# A nanobody against a sigma-70 region 4 protein

The target is an RNA polymerase sigma-70 region 4 domain-containing protein from Eubacteriales.

Target sequence: MSNTLNRIRKYRELLADINEIDIRIQELEEDILGISGQGMEERTGKTYKITSSVEQQAEKLIEKKEQLYREQIIKKRELKRIENAITILTEEERDIMQIVHIEHRKYYVVQEKLKLSYQRVKQLEKQAAKKMEKYIY

Starting nanobody, numbered sequentially along the chain: DVQLVESGGGLVQPGGSLRLSCAASESISRIVLMAWYRQGPGEQRELVAVIALSGNAFYADSVKGRFTISRDNAKNMVYLLMSNLRPEDTAVYYCNRLDGTPWGQGTQVTVSS

Co-folded model of the target and the binder:
Amino acid sequence: MSNTLNRIRKYRELLADINEIDIRIQELEEDILGISGQGMEERTGKTYKITSSVEQQAEKLIEKKEQLYREQIIKKRELKRIENAITILTEEERDIMQIVHIEHRKYYVVQEKLKLSYQRVKQLEKQAAKKMEKYIY
Amino acid sequence: DVQLVESGGGLVQPGGSLRLSCAASESISRIVLMAWYRQGPGEQRELVAVIALSGNAFYADSVKGRFTISRDNAKNMVYLLMSNLRPEDTAVYYCNRLDGTPWGQGTQVTVSS
């Protein structure tokens, strides 16, 4: 089984993960805003130590947010490699990758669309995976 | 399976701008690559731009820096913003999946002084 095909098959999962990270970052931003408002109220209360504790709490959440951004960048890079690799394929090769490996549908679906035998589809699939290999490393 | 209706074409002067729209009859949210093509008089249909689900875009060299492709999956729309138009951009523009059939009617863009 080609490592290239395994990575292509994860395309939709990667996209979902990126979107989920966006949601988590938004939730962290809301939490950070709430802490900042609380800290401003406490500062008017003349307590120096409470201000330091609020700042430490905010710093922890900001650090977590940065970690999520770094994780997301890695996933976005992988998506871009897969997308770029798909653009260099023939129309038949792209149909196979889209239907079988992106959409996770059965080979008979693409066989009917292309009017090709299973053996010919597998041959084209192998040729496509080989072309994409140098872009998905 | 997806029906595609292109619109937004017209007559513009060189240097002008147009925004083309493509309405899909079904959800495009699973389709990784959507594209705009064009066909000039007596020419073969050629790829102009590709937009991925992720928002990554790819362009033909002849339009890079002047055209912007985008998609709105919630509205089932694909767009092509064309700036600094040239007479060479005169064509019927088509939207589709990168490898898709059937083709819509297209939308005519004419750039003339």
């Amino acid at each position: 089984m080609s490592n290239t095909l395994n990575r292509i098959r994860k395309y939709r999962e990667l996209l979902a993960d990126i979107n989920e990270i966006d949601i988590r970052i938004q939730e962290l931003e809301e939490d950070i805003l709430g802490i900042s408002g609380q800290g401003m109220e406490e500062r008017t209360g003349k307590t120096y130590k409470i201000t330091s504790s609020v700042e430490q709490q905010a710093e922890k959440l900001i650090e977590k947010k940065e970690q999520l951004y770094r994780e997301q960048i890695i996933k976005k890079r992988e998506l871009k490699r897969i997308e770029n690799a798909i653009t260099i394929l023939t129309e038949e090769e792209r149909d196979i990758m889209q239907i079988v490996h992106i959409e996770h549908r059965k080979y008979y679906v693409v066989q009917e669309k292309l009017k090709l035998s299973y053996q010919r589809v597998k041959q084209l699939e192998k040729q496509a995976a080989k072309k994409m290999e140098k872009y998905i490393y | 399976d997806v029906q595609l209706v292109e619109s937004g074409g017209g007559l513009v002067q060189p240097g002008g701008s147009l925004r083309l729209s493509c309405a899909a009859s079904e959800s495009i949210s699973r389709i990784v690559l959507m594209a705009w093509y064009r066909q000039g008089p007596g020419e073969q249909r050629e790829l102009v731009a590709v937009i991925a689900l992720s928002g990554n875009a790819f362009y033909a060299d002849s339009v890079k820096g002047r055209f912007t492709i985008s998609r709105d999956n919630a509205k089932n729309m694909v767009y092509l913003l064309m700036s600094n138009l040239r007479p060479e951009d005169t064509a019927v523009y088509y939207c589709n999946r990168l490898d898709g059939t059937p083709w819509g009617q297209g939308t005519q863009v004419t750039v003339s002084s």

All structures and all changes in binding described here come from computation, not from measurement.

## CDR2 and the helical surface around target E83

The A52Q+L53T variant looks, in the prediction, like a much worse binder than the starting design, which serves as the reference. In that design, CDR2 residue A52 rests against target E83, and L53 lies on target Y11 and L15. The variant cannot be placed reliably on the target, so its contacts are unknown. Glutamine may need more room than alanine has, and threonine may be too short and polar to replace leucine, but the two effects cannot be separated.

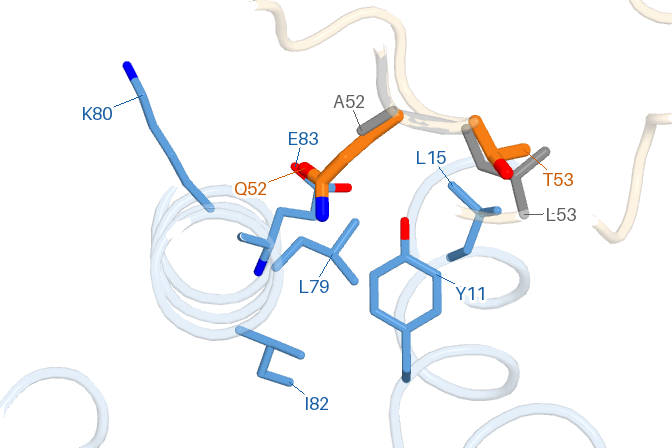
A52Q+L53T is laid onto the earlier design's pose near target Y11, L15 and E83, with old side chains in gray, new ones in orange and target residues in blue. Here and below, any dashes link polar atoms that lie close in one sampled model; the description keeps to bonds found in a majority of the models.

Predicted binding after S54A is much weaker. In the reference, CDR2 residue S54 forms a hydrogen bond with target E83. Alanine lacks the hydroxyl, and the modelled complex no longer has a dependable arrangement. Losing that polar contact may contribute, though without a structure to trust, a change in how the loop sits is also possible.

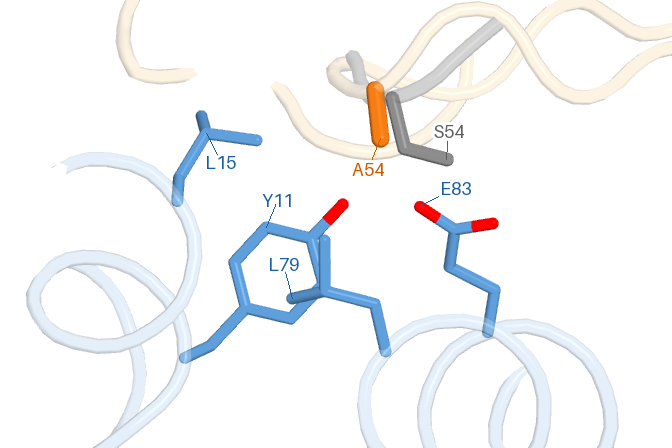
S54A is shown with target Y11, L15, L79 and E83.

## CDR3 at target R94 and D95, and the CDR2 edge

After L98M, the predicted affinity for the target is much higher. CDR3 residue L98 lies against target R94, and methionine keeps that contact while adding a backbone hydrogen bond to the same residue. Next door, binder D99 gains a salt bridge with target K113. The flexible, unbranched methionine plausibly fits along the arginine in a way that lets the loop settle better. L98M joins the reference.

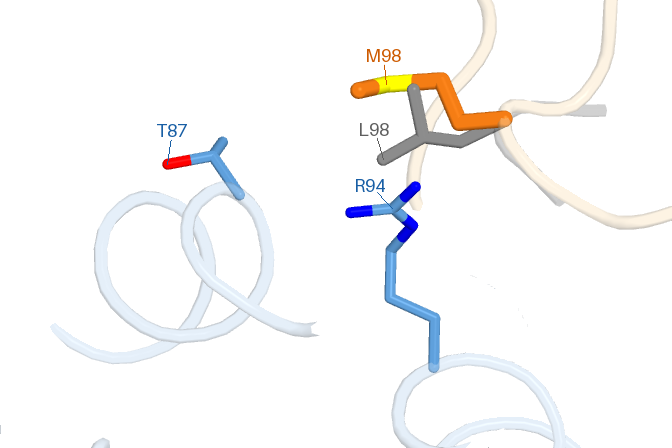
L98M is shown beside target T87 and R94.

Relative to the reference, N56D is predicted to bind far worse. CDR2 residue N56 touches target K80 and hydrogen-bonds to target E83. Aspartate still touches K80, but it cannot donate that hydrogen bond and places a negative charge beside the glutamate. Repulsion in place of a favorable contact is the likely cause. Small gains elsewhere, including binder V32 reaching target I86, do not compensate.

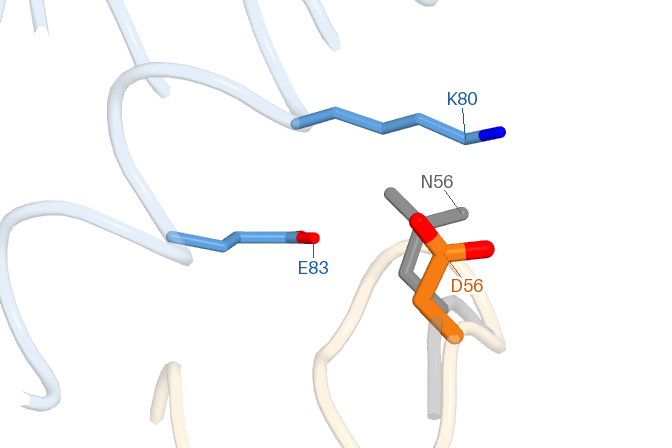
N56D is shown with target K80 and E83.

For the D99S variant, the computed verdict is an improved binder. CDR3 residue D99 has a salt bridge with target K113, but also sits close to the like charge of target D95. Serine gives up both and only grazes target E91, D95 and K113, while binder R30 gains contact with target R12. Removing a negative charge from this acidic neighborhood appears to be worth more than the salt bridge. D99S is carried forward alongside L98M.

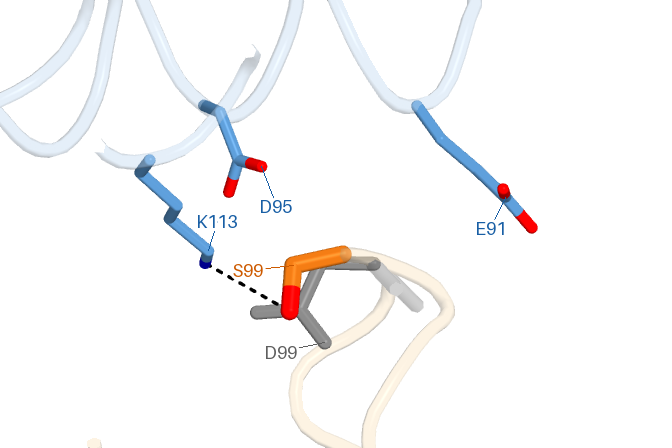
D99S is shown among target E91, D95 and K113.

## The three loops across the target's helices

The R30P+L33S variant looks like a worse binder than the reference in the model. CDR1 residue R30 lies against target R12, despite their shared charge, and makes a backbone hydrogen bond with target Q98. Proline keeps that bond and touches target E103 instead of R12. Binder L33 contacts target I86 and T87, whereas serine makes no lasting contact. The loss could come from reduced nonpolar contact, from proline's constraint on the loop, or from both.

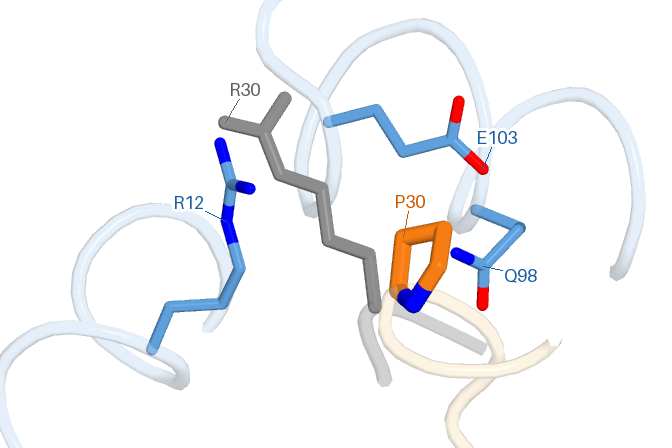
R30P is shown with target R12, Q98 and E103.

Binding after L53K+R97E is expected to be weaker. In CDR2, lysine keeps the leucine's contact with target L15 but loses the one with Y11. In CDR3, R97 forms a salt bridge with target E103 while lying near the positive K113, and glutamate engages neither steadily. Binder R30 leaves target R12 and pairs with E103 instead. A charge on a nonpolar patch and the loss of the R97 salt bridge are both plausible costs, and neither is tested alone.

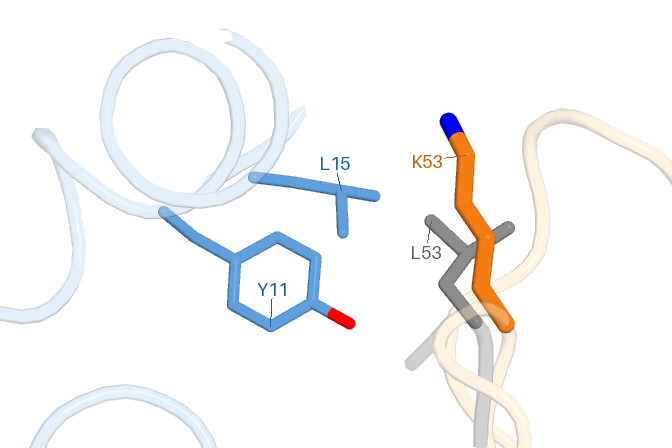
L53K is shown against target Y11 and L15.

After A52G+S54G, the computed affinity is about the same. Glycine at binder position 52 retains only a trace of the alanine's contact with target E83. Glycine at 54 loses the side-chain hydrogen bond to E83 but keeps a backbone one, and binder F58 comes into contact with that glutamate. The serine hydroxyl is therefore dispensable in this setting, so its loss is an incomplete explanation for S54A. Glycine may allow a backbone shape that alanine does not, though this variant also differs at other positions. The reference is unchanged.

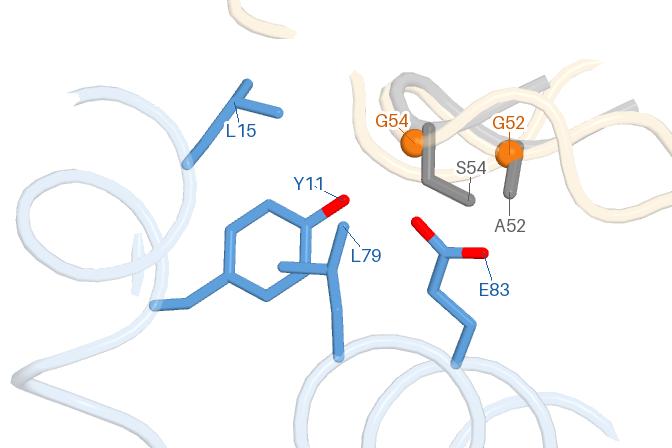
S54G and A52G are shown near target Y11, L15, L79 and E83.

Relative to the reference, L33M is predicted to bind about equally well. The CDR1 leucine contacts target I86 and T87, while methionine contacts I86 and E83, and binder S54 newly touches target L79. This looks like an even exchange between nonpolar side chains of similar size, and L33 stays.

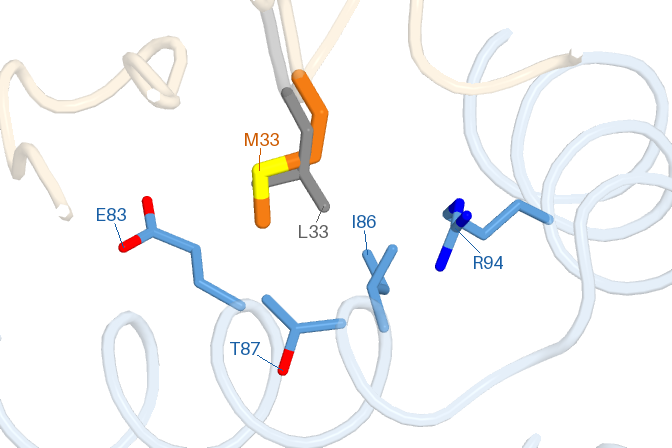
L33M is shown with target E83, I86, T87 and R94.

The modelled verdict on V32L+F58N is an improved binder. CDR1 residue V32 sits against target Y11 and I102, with a backbone hydrogen bond to Q98. The longer leucine preserves these and also reaches target I86. In CDR2, F58 lies on target N84 and T87, whereas asparagine has no consistent partner. Binder L33 loosens from I86 and T87, and binder L53 loses target L15.

Leucine may fill the nonpolar space among the target's helices well enough to offset these losses, but the gain belongs to the pair, since neither mutation is tried separately. Both enter the reference, joining L98M and D99S.

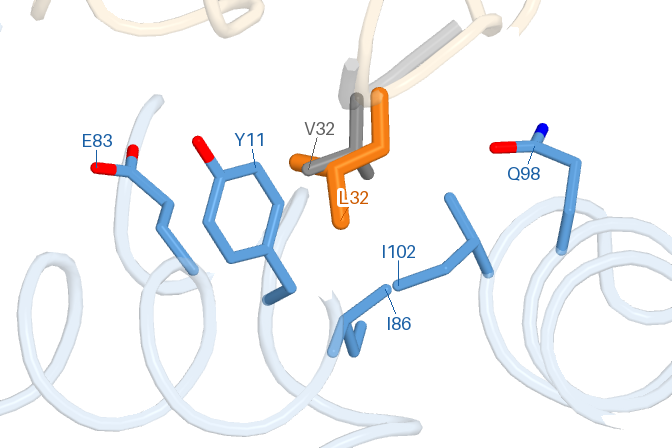
V32L is shown among target Y11, E83, I86, Q98 and I102.

## CDR3 near target K113, and the flanking loops

The G100S+T101G variant looks, by prediction, like neither a better nor a worse binder than the reference. CDR3 residue G100 only skims target E91 and D95, and serine adds backbone and side-chain hydrogen bonds to D95. Binder T101 is in marginal contact with target K113, and glycine forms a backbone hydrogen bond there. These bonds bring no net benefit, perhaps because they replace equally good bonds to water. Neither mutation is kept.

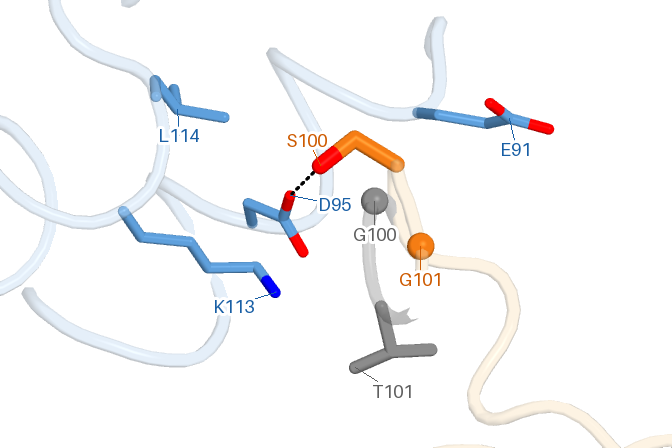
G100S+T101G is shown with target E91, D95, K113 and L114.

Modelled binding after S99D is weaker. In the current reference, binder S99 hydrogen-bonds to target D95. Restoring aspartate recovers the salt bridge with target K113, but puts a carboxylate against D95 again. The result agrees with D99S, and together they suggest that avoiding repulsion from D95 matters more here than pairing with K113. S99 stays.

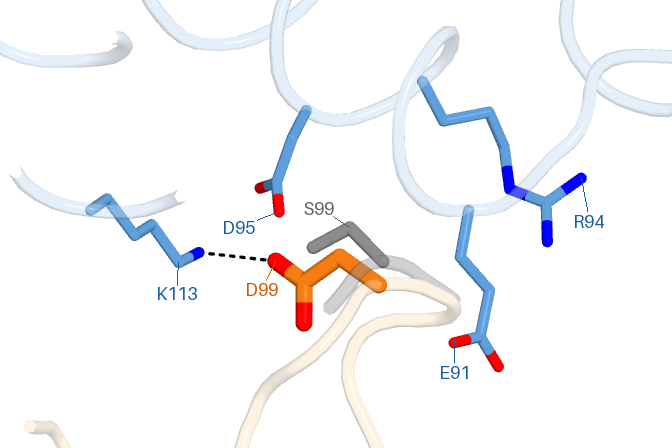
S99D is shown with target E91, R94, D95 and K113.

After L33F, the expected affinity is essentially unchanged. CDR1 residue L33 now makes only slight contact with target I86, T87 and R94. The larger phenylalanine rests on target E83, I86 and T87, but its binder neighbor L32 loses contact with target I102. The gain at one position may be cancelled at the next, and the reference keeps leucine.

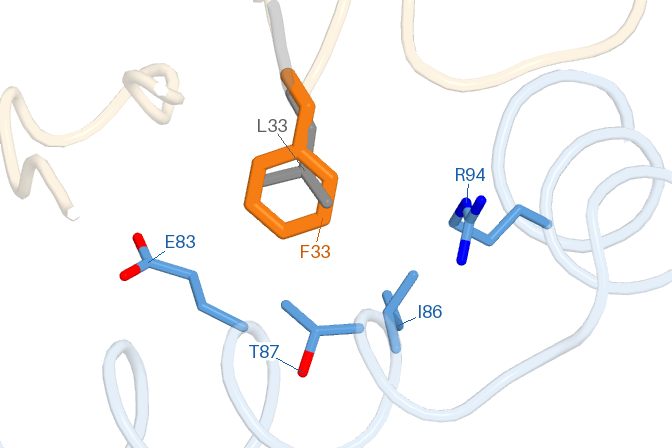
L33F is shown with target E83, I86, T87 and R94.

Relative to the reference, G100S alone probably binds about the same, according to the model. This CDR3 serine again replaces the glycine's faint contacts with hydrogen bonds to target D95. With binder T101 left in place, the result suggests that the earlier pair was not hiding a benefit from serine. The mutation is not adopted.

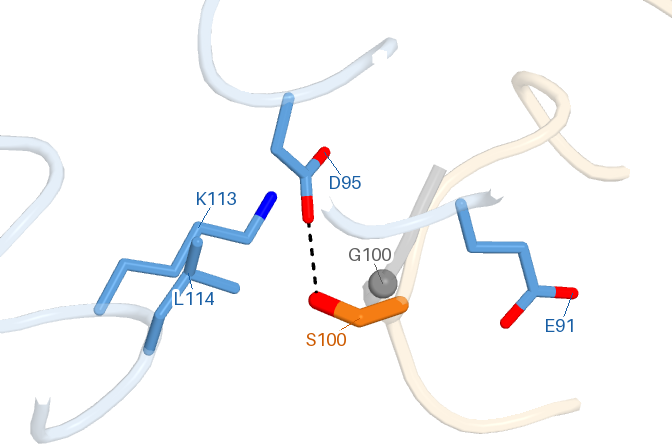
G100S is shown near target E91, D95, K113 and L114.

For I31Q+S54F, the predicted verdict is a severely impaired binder. CDR1 residue I31 only brushes target Q98 and E103, while CDR2 residue S54 has a backbone hydrogen bond with target Y11 and a hydrogen bond with E83. The variant has no reliable placement on the target. A phenyl ring may crowd the space that serine occupies, but I31Q could also disturb CDR1, so the loss cannot be assigned to either.

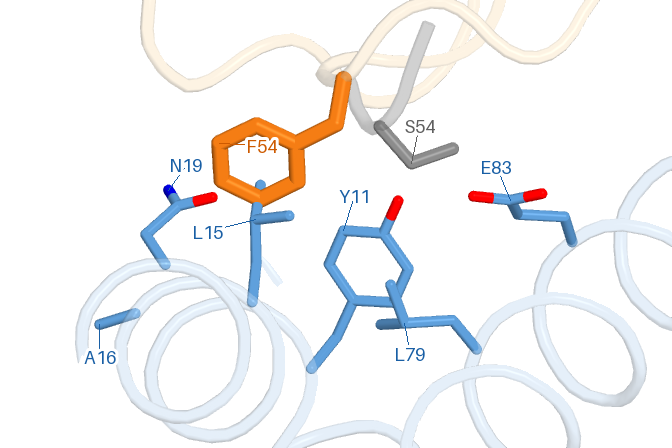
S54F is laid onto the earlier design's pose near target Y11, L15, L79 and E83.

## The overall design and the target's preferences

The best design carries V32L+F58N+L98M+D99S. It is predicted to bind far better than the starting nanobody, and its interface is modelled with confidence.

Final sequence: DVQLVESGGGLVQPGGSLRLSCAASESISRILLMAWYRQGPGEQRELVAVIALSGNANYADSVKGRFTISRDNAKNMVYLLMSNLRPEDTAVYYCNRMSGTPWGQGTQVTVSS

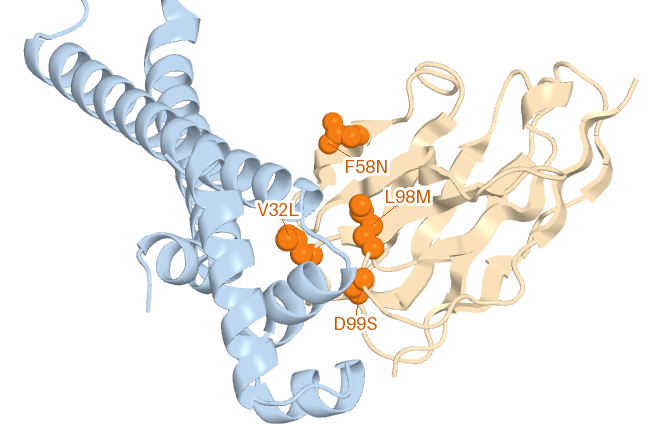
The whole final complex is shown with the target in pale blue, the binder in pale orange and the side chains that differ from the start as orange spheres.

In CDR3, the predictions favor methionine at binder position 98, lying along target R94, and a neutral serine at 99, where it can hydrogen-bond to target D95. Extra hydrogen bonds from positions 100 and 101 offer no predicted gain.

In CDR1, they favor a nonpolar side chain at 32 against target Y11, I86 and I102, with the backbone hydrogen bond to Q98 preserved. Leucine there is supported together with F58N, which shows that an aromatic residue at 58 is not required. Position 33 tolerates leucine, methionine or phenylalanine.

In CDR2, they favor small residues at 52 and 54 and a neutral hydrogen-bond donor at 56, all around target E83, with leucine at 53 against target Y11. Small size alone is not enough at 54: serine is supported, and glycine when paired with A52G, but alanine fares badly. Variants that add bulk at 52 or 54, or replace L53, R30 or R97, all fare worse, although each carries a second mutation. The clearest thing to avoid is a negative charge beside the target's own acids, at binder position 56 next to E83 or at 99 next to D95, even with a target lysine within reach.